Antibody variants against the FeoA-like domain of a ferrous iron transporter protein

The surface this antibody covers is a stretch of beta strands and an adjoining loop, with helices alongside. It mixes positive and negative charges with nonpolar side chains, and it belongs to the target, a ferrous iron transporter FeoA-like domain-containing protein. Every structure here is computed, and every outcome reflects a prediction about the interface rather than a measurement.

Target sequence: MKLEDMKCGDTATVVTVSGSGQLRKRVLDLGLTRGTEVKMIRIAPLGDPVEIELRGYRLTVRKTEASVIELENLVSASDRTESGEAAL

Starting antibody Fv: VH: QVQLVQSGAEVKKPGASVKVSCKGSGYTFTEYDIHWVRQAPGQRLEWIGEILTNIGETYYNQKFKGRVTLTVDISASTAYMELSSLRSEDTAVYYCARDSVLGGIRIPIVVWGQGTLVTVSS VL: DVVMTQSPLSLPVTPGEPASISCRSSQSLPAVGGIYLLNWYLQKPGQSPQLLIYGASNRFSGVPDRFSGSGSGTDFTLKISRVEAEDVGVYYCMQGRARPYTFGQGTKVEIK

In silico complex, binder last:
Amino acid sequence: MKLEDMKCGDTATVVTVSGSGQLRKRVLDLGLTRGTEVKMIRIAPLGDPVEIELRGYRLTVRKTEASVIELENLVSASDRTESGEAAL
Amino acid sequence: QVQLVQSGAEVKKPGASVKVSCKGSGYTFTEYDIHWVRQAPGQRLEWIGEILTNIGETYYNQKFKGRVTLTVDISASTAYMELSSLRSEDTAVYYCARDSVLGGIRIPIVVWGQGTLVTVSS
Amino acid sequence: DVVMTQSPLSLPVTPGEPASISCRSSQSLPAVGGIYLLNWYLQKPGQSPQLLIYGASNRFSGVPDRFSGSGSGTDFTLKISRVEAEDVGVYYCMQGRARPYTFGQGTKVEIK
């Protein structure tokens, strides 16, 4: 799944960053490495860019950068809102 | 012309609560977080917490042990900080501050309000 | 919590001379996309703090080029190449890397 599949407040985990060259290197240098949990914070009105939180800091991610990031384990904000209750 | 304008000075007794407002203008309110920071006389600046104005999520400095509540009124472009069970050591200037996105990274605490003096006297 | 320690706490300067302020964190502040989340502020007498330097080394818009920041990891420095009378006030560093965000004690810069 991709960043564009997330709503504000959702979390997911980075599986892989595809491709090669400078785009992939930049995405990895921003800390978007395998196993990193990301949280969607803001989505611009046109869907580009988006803002995510990871490792305690926040990044703006452009559509081109987002295109190479593969995610798993999407957890919606509503699934996490009850005082520690498991997702339904 | 981004501005954060805070409510006026308050005098409170111990045990009371105070609610300070922070009105943002010159920008889209839901695109930026609001932080709260205080400065007691002769003391360093102290971060109280932040609120994500688009989704209402909050992060608090644990020092305040549930005495602080941050809220927003999006339609009024206004953030609020309520501090309860006031003590004399809560006497301070309370600032709101907005973050910014600079170089593709969100930088906390960039634009500051004018401050609100809260005096707690016994 | 990350403790930020400034030195000196008081810095009397002669106008036209350089000044240097140190800020040390109790824990390493790892860079994010090449940016250390370390800010410097000036609080002039009777005013709110104002941002001078973000990301350890980037001047904020409108800040004169006599101000510069450097450092990495645990050790950060603010320099003023030639102090002017308008530069008096209290300087604070702040780390924005790990919540709770924390400030240094402040360095009072004044003309002697």

Binder residues are marked VH for the heavy chain or VL for the light chain, and numbering runs sequentially along each chain instead of following an antibody scheme. At the start, the VH loops meet target K39, I41, R42, E51, R58 and T60, while the VL loops meet target E53, R55 and Y57. Each trial makes a mutation in the working design, meaning the best design so far, and is judged against it.

1. Problem: Which direction does predicted binding move with VH L52D? Solution: Steeply downward. VH L52, in CDR-H2, rests against I41 on a target strand. With aspartate there, the complex has no reliable modelled arrangement, so no new contacts can be described. A plausible reading is that the mutation gives up a nonpolar contact and places a charge where it is costly to shield from water, in a region already served by the acidic VH D33 and VH D99. The working design keeps its leucine.

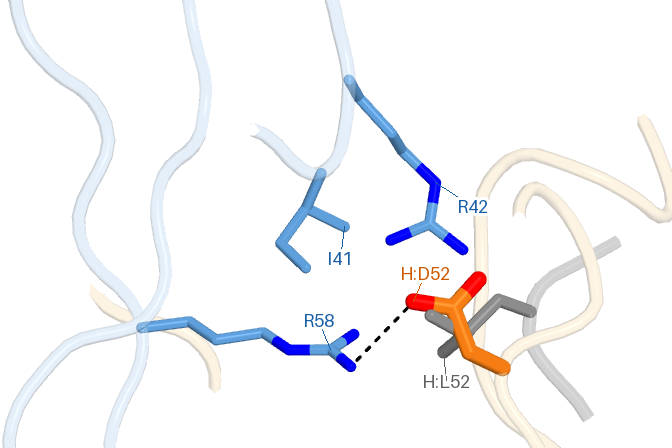
VH L52D near target I41, R42 and R58, with the old side chain in gray, the new one in orange and the target's residues in blue. Throughout, dashed lines are the polar contacts of just the one model drawn; the description keeps to bonds found in a majority of the models.

2. Problem: Is VH Y32H predicted to weaken or strengthen the association with the target? Solution: It does neither to any clear degree. VH Y32, in CDR-H1, forms a hydrogen bond to target R42 through its backbone, and histidine does the same. Tyrosine and histidine offer identical backbone atoms, which probably explains why exchanging the rings matters so little. The mutation is not carried forward.

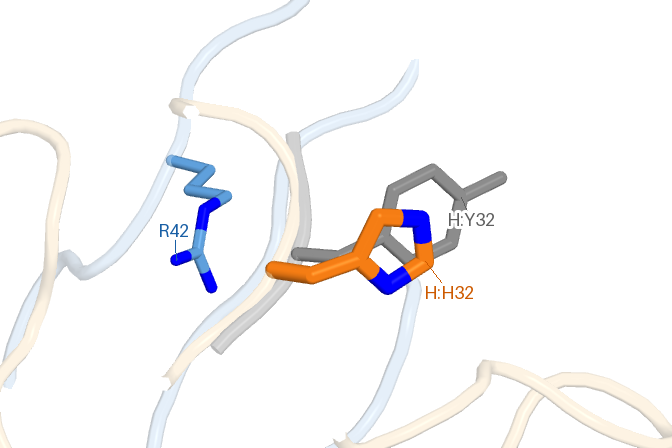
VH Y32H beside target R42.

3. Problem: Where does the VL R97E variant land in the predictions, relative to the working design? Solution: Below it. VL R97, in CDR-L3, hydrogen bonds to the backbone of target R55 and lies against target Y57. Glutamate only grazes R55 and G56 in that target loop, and the backbone bonds from VH G104 to target T60 and from VH R106 to target R58 disappear as well. Arginine's long reach and hydrogen bond donors seem to suit this loop, and glutamate supplies neither. VL R97 stays.

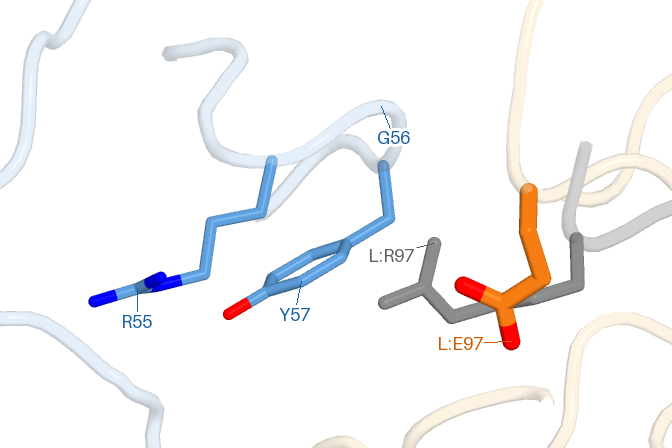
VL R97E with target R55, G56 and Y57.

4. Problem: Does the VL G33L variant lose predicted affinity for the target? Solution: No, it is predicted to gain affinity. VL G33, in CDR-L1, has no side chain and scarcely reaches D29 and L30 on a target helix. Leucine settles against target L30 and against L59 on a target strand. Covering these nonpolar side chains is the likely source of the gain, which comes even though the backbone bonds of VH G104 and VH R106 to the target are lost. VL G33L enters the working design.

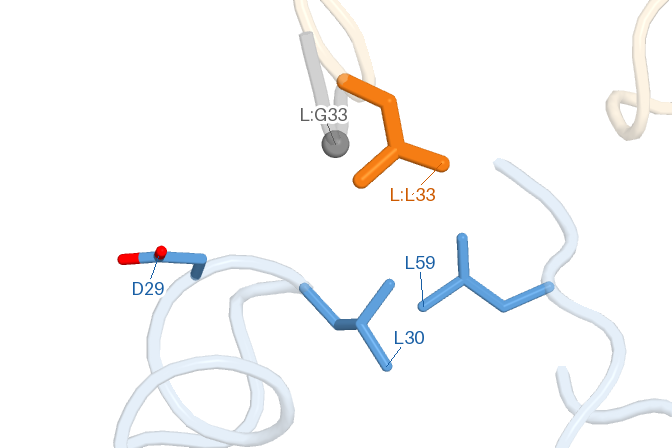
VL G33L with target D29, L30 and L59.

5. Problem: Which way does computed binding move with VH L52T? Solution: Upward. This CDR-H2 position trades leucine's contact with target I41 for a hydrogen bond from threonine to target R58. The backbone bonds from VH G104 to target T60 and from VH R106 to target R58 also return. Since aspartate fares so poorly here, polarity alone cannot be the explanation. The site appears to prefer a small, uncharged side chain that can bond to the arginine without adding another negative charge. VH L52T is carried forward.

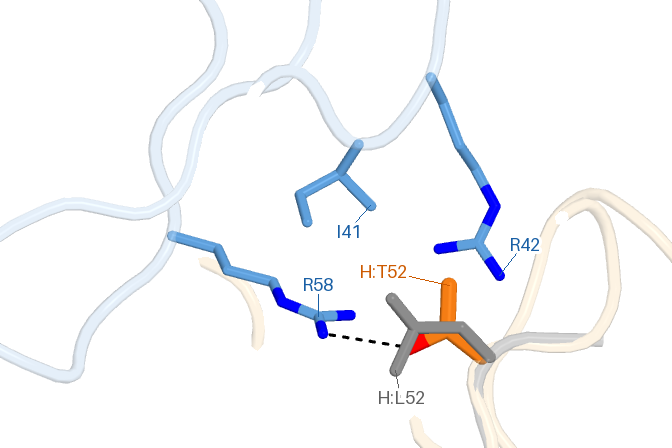
VH L52T near target I41, R42 and R58.

6. Problem: Does VL V32M weaken or strengthen the modelled association? Solution: It weakens it. VL V32, in CDR-L1, sits against target Y57, and methionine keeps that contact while also reaching target L30. The contacts therefore do not explain the decline. One possibility is that a long, flexible side chain costs more to hold in place than the compact valine does. The working design retains VL V32.

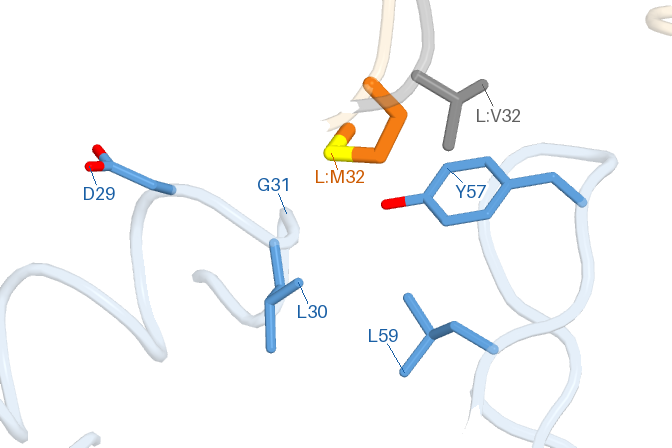
VL V32M with target D29, L30, G31, Y57 and L59.

7. Problem: Where is the VH E31Q variant predicted to stand against the working design? Solution: On par. VH E31, in CDR-H1, uses its backbone to hydrogen bond to target R42, and glutamine preserves that bond. An acid near an arginine might look important, but this glutamate forms no salt bridge with it, and its charge appears dispensable. The working design is unchanged.

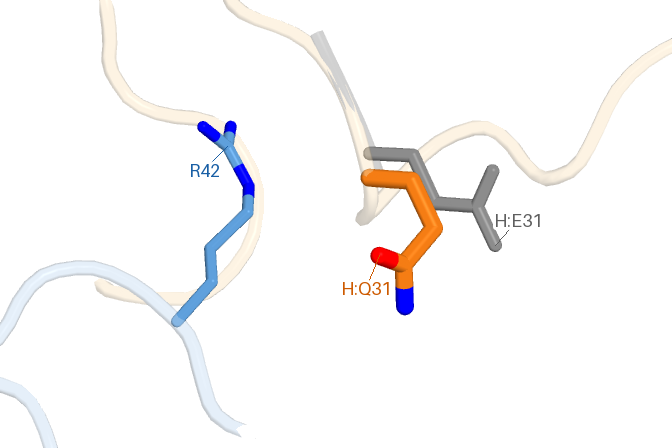
VH E31Q beside target R42.

8. Problem: Is the VH T53W variant expected to lose affinity? Solution: Yes, predicted affinity is lost. In the working design, VH T53 of CDR-H2 only brushes target R42, and the much larger tryptophan finds no lasting contact with the target. Nearby, VH T52 gains close contact with target R58, but VH T30 loses its backbone bond to target R42. The bulky ring may disturb the neighbouring loops while contributing nothing of its own. VH T53 remains.

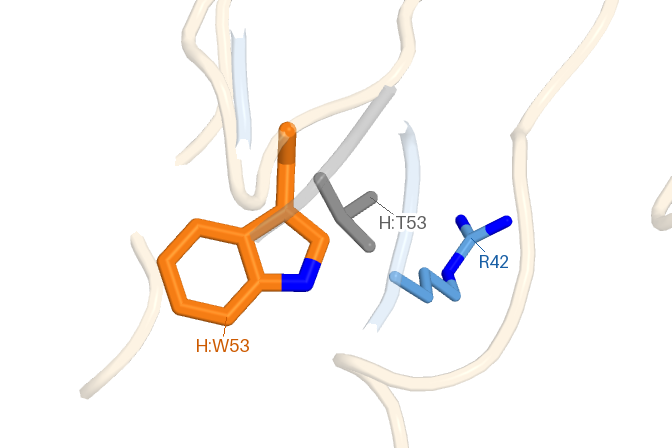
VH T53W beside target R42.

9. Problem: In which direction does VH Y59Q move predicted binding? Solution: Nowhere; it stays about flat. VH Y59, in CDR-H2, hydrogen bonds to target K39, whereas glutamine makes only glancing contact with target E53. Meanwhile VL R99 picks up a hydrogen bond to the backbone of target G56. The new bond may offset the lost one, or the bond to lysine may be worth little in the first place. The mutation is set aside.

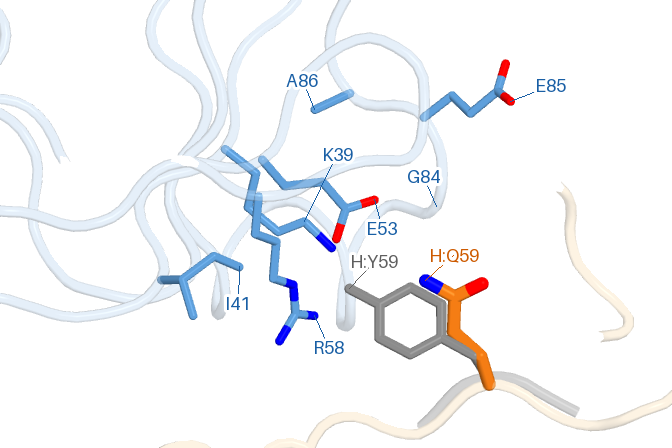
VH Y59Q among target residues including K39, I41, E53 and R58.

10. Problem: Is the association expected to weaken or strengthen with VH G104R? Solution: It is predicted to strengthen. VH G104, in CDR-H3, meets the target through a backbone-to-backbone hydrogen bond with T60. Arginine keeps this, adds further hydrogen bonding to the backbone of target T60, lies along target L30 and L59, and forms a salt bridge with E65 on a target helix. Its structure seems well matched to the site, with a hydrocarbon stem to cross the leucines and a charged tip to meet the acid. VH G104R joins the working design.

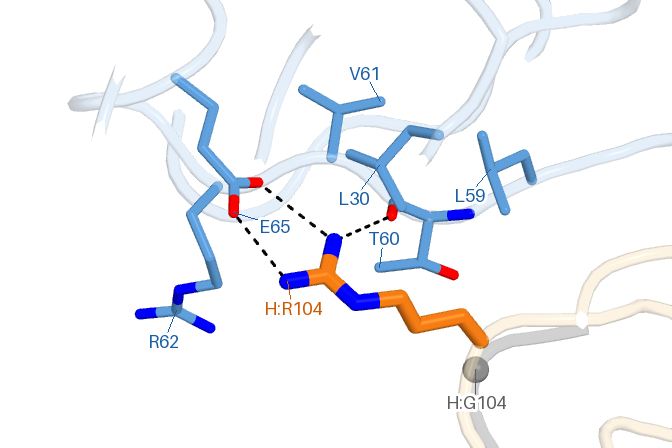
VH G104R with target L30, L59, T60, V61, R62 and E65.

11. Problem: With VH R104 now in place, where does VH Y59Q land relative to the working design? Solution: It is again predicted to be on par. Here VH Y59 hydrogen bonds to target K39 and R58, while glutamine merely skims target E53 and L88. The backbone bond from VH E31 to target R42 and the salt bridge from VH E50 to target R58 also vanish. These losses do not account for a level result, a reminder that modelled contacts do not all carry equal weight. The tyrosine stays.

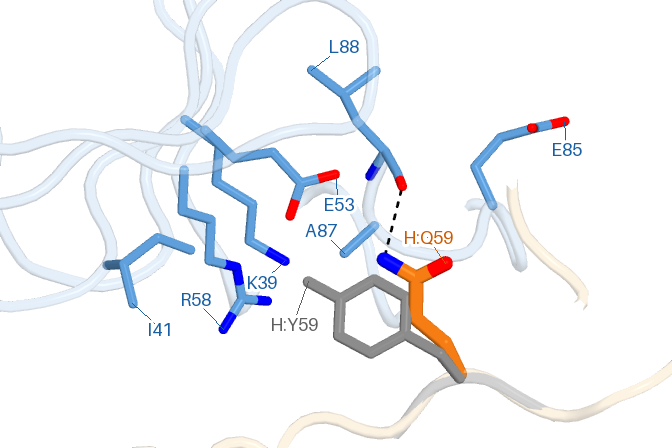
VH Y59Q among target residues including K39, E53, R58 and L88.

12. Problem: Does the VL R99K variant lose computed affinity for the target? Solution: Yes, it does. VL R99, in CDR-L3, forms a salt bridge with target E53 while sitting close to the positive charge of target R58. Lysine remains near that like charge but loses the bridge, and VH E50 and VH Y59 lose their bonds to target R58. Positive charge alone is apparently insufficient, and reaching target E53 may take arginine's longer side chain and broad, flat tip. VL R99 is kept.

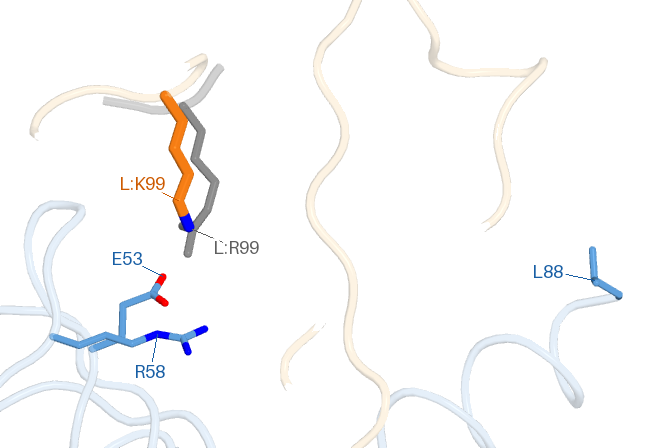
VL R99K with target E53, R58 and L88.

13. Problem: Which direction does modelled binding take with VL R99Y? Solution: Downward, by a wide margin. Tyrosine removes the like-charge pairing with target R58, but it also gives up the salt bridge to target E53 and hardly meets either residue. VH T52 and VH Y59 lose their hydrogen bonds to target R58 too. Any relief from repulsion seems to be outweighed, perhaps because a rigid ring also unsettles the polar network around that target arginine. The mutation is not adopted.

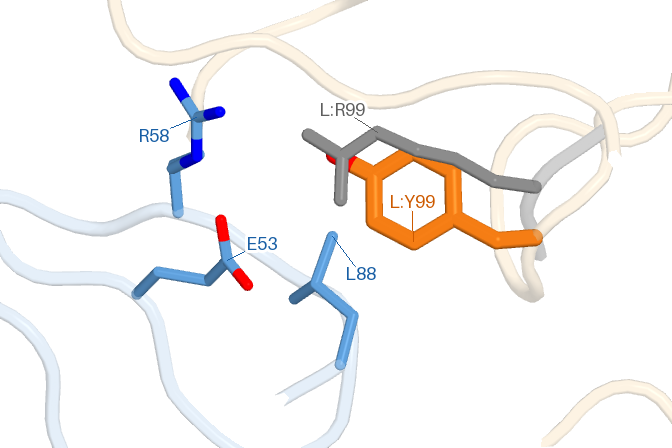
VL R99Y with target E53, R58 and L88.

14. Problem: Does VH N54Y weaken or strengthen the predicted association? Solution: It weakens it. VH N54, in CDR-H2, hydrogen bonds to the backbone of target I41 and to target R42, against which it also rests. Tyrosine lies against target C8 and R42 and bonds to the backbone of target I43 instead, while VH Y59 loses its bond to target R58. The small amide probably fits the polar groups of this strand in a way that the ring's new contacts cannot replace. The working design keeps VH N54.

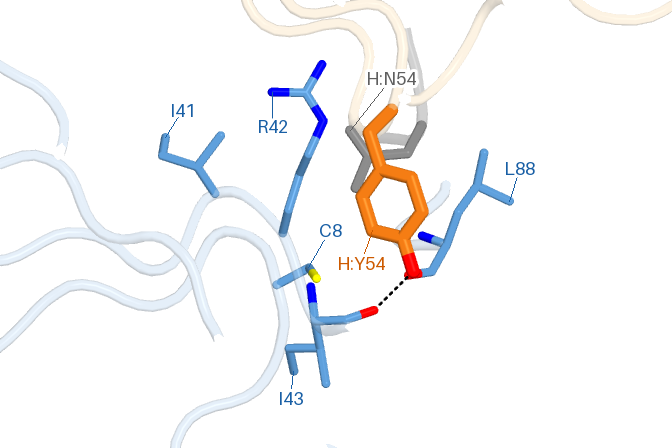
VH N54Y with target C8, I41, R42, I43 and L88.

15. Problem: Where do the predictions place the VL R99M variant against the working design? Solution: Below it. Methionine is long and flexible like arginine but uncharged, so the salt bridge to target E53 gives way to faint contact with target R58 and L88. The backbone bonds from VH E31 and VH Y32 to target R42 are lost, as is the bond from VH T52 to target R58. Lysine, tyrosine and methionine all lack the bridge, which makes its loss the likeliest shared cause of their decline. VL R99 stays.

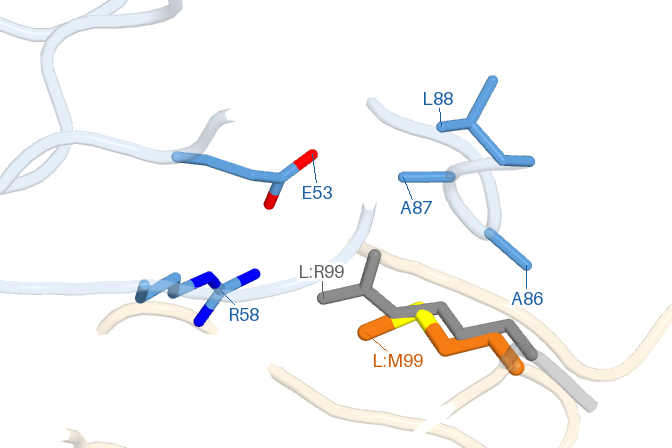
VL R99M with target E53, R58, A86, A87 and L88.

The best design of the series is VH L52T + VH G104R + VL G33L. Its predicted binding is far better than that of the starting design, and its interface is modelled with confidence.

Final sequence: VH: QVQLVQSGAEVKKPGASVKVSCKGSGYTFTEYDIHWVRQAPGQRLEWIGEITTNIGETYYNQKFKGRVTLTVDISASTAYMELSSLRSEDTAVYYCARDSVLGRIRIPIVVWGQGTLVTVSS VL: DVVMTQSPLSLPVTPGEPASISCRSSQSLPAVLGIYLLNWYLQKPGQSPQLLIYGASNRFSGVPDRFSGSGSGTDFTLKISRVEAEDVGVYYCMQGRARPYTFGQGTKVEIK

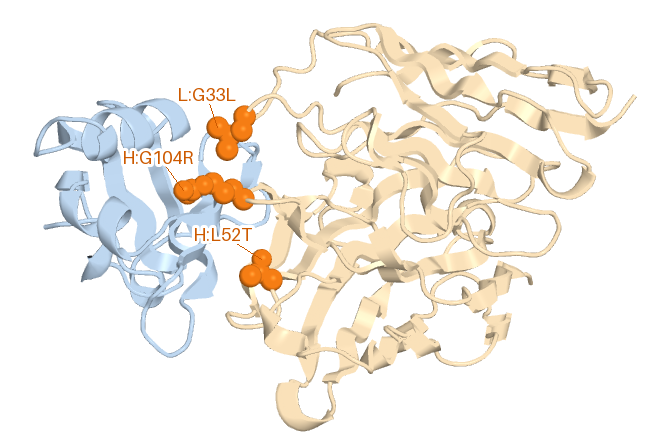
The whole final complex, with the target in pale blue, the binder in pale orange and the side chains that differ from the start as orange spheres.

What, then, does this target want from a binder? The predictions favor a polar network around target R42 and R58. In the final model, VH D33 forms salt bridges with these arginines, VH E50 pairs with target R58, and VH R106 pairs with target E51, although no trial tests those binder residues directly. Within this network, small, neutral hydrogen bonding side chains do best among those tried: threonine at VH 52 and asparagine at VH 54. VH 31 and VH 32 work through their backbones and tolerate conservative changes, and VH 59 accepts glutamine about as well as tyrosine.

The predictions also favor covering target L30 and L59, with leucine at VL 33 and with an arginine at VH 104 that reaches on to target E65. They favor keeping arginine at VL 97, for the backbone of target R55 and the ring of target Y57, and at VL 99, for target E53, where even lysine falls short. They disfavor negative charge at VH 52 and VL 97, large aromatic rings at VH 53, VH 54 and VL 99, and methionine in place of the compact valine at VL 32. In this series, a larger side chain improves predicted binding only where it replaces a glycine facing the target's nonpolar patch.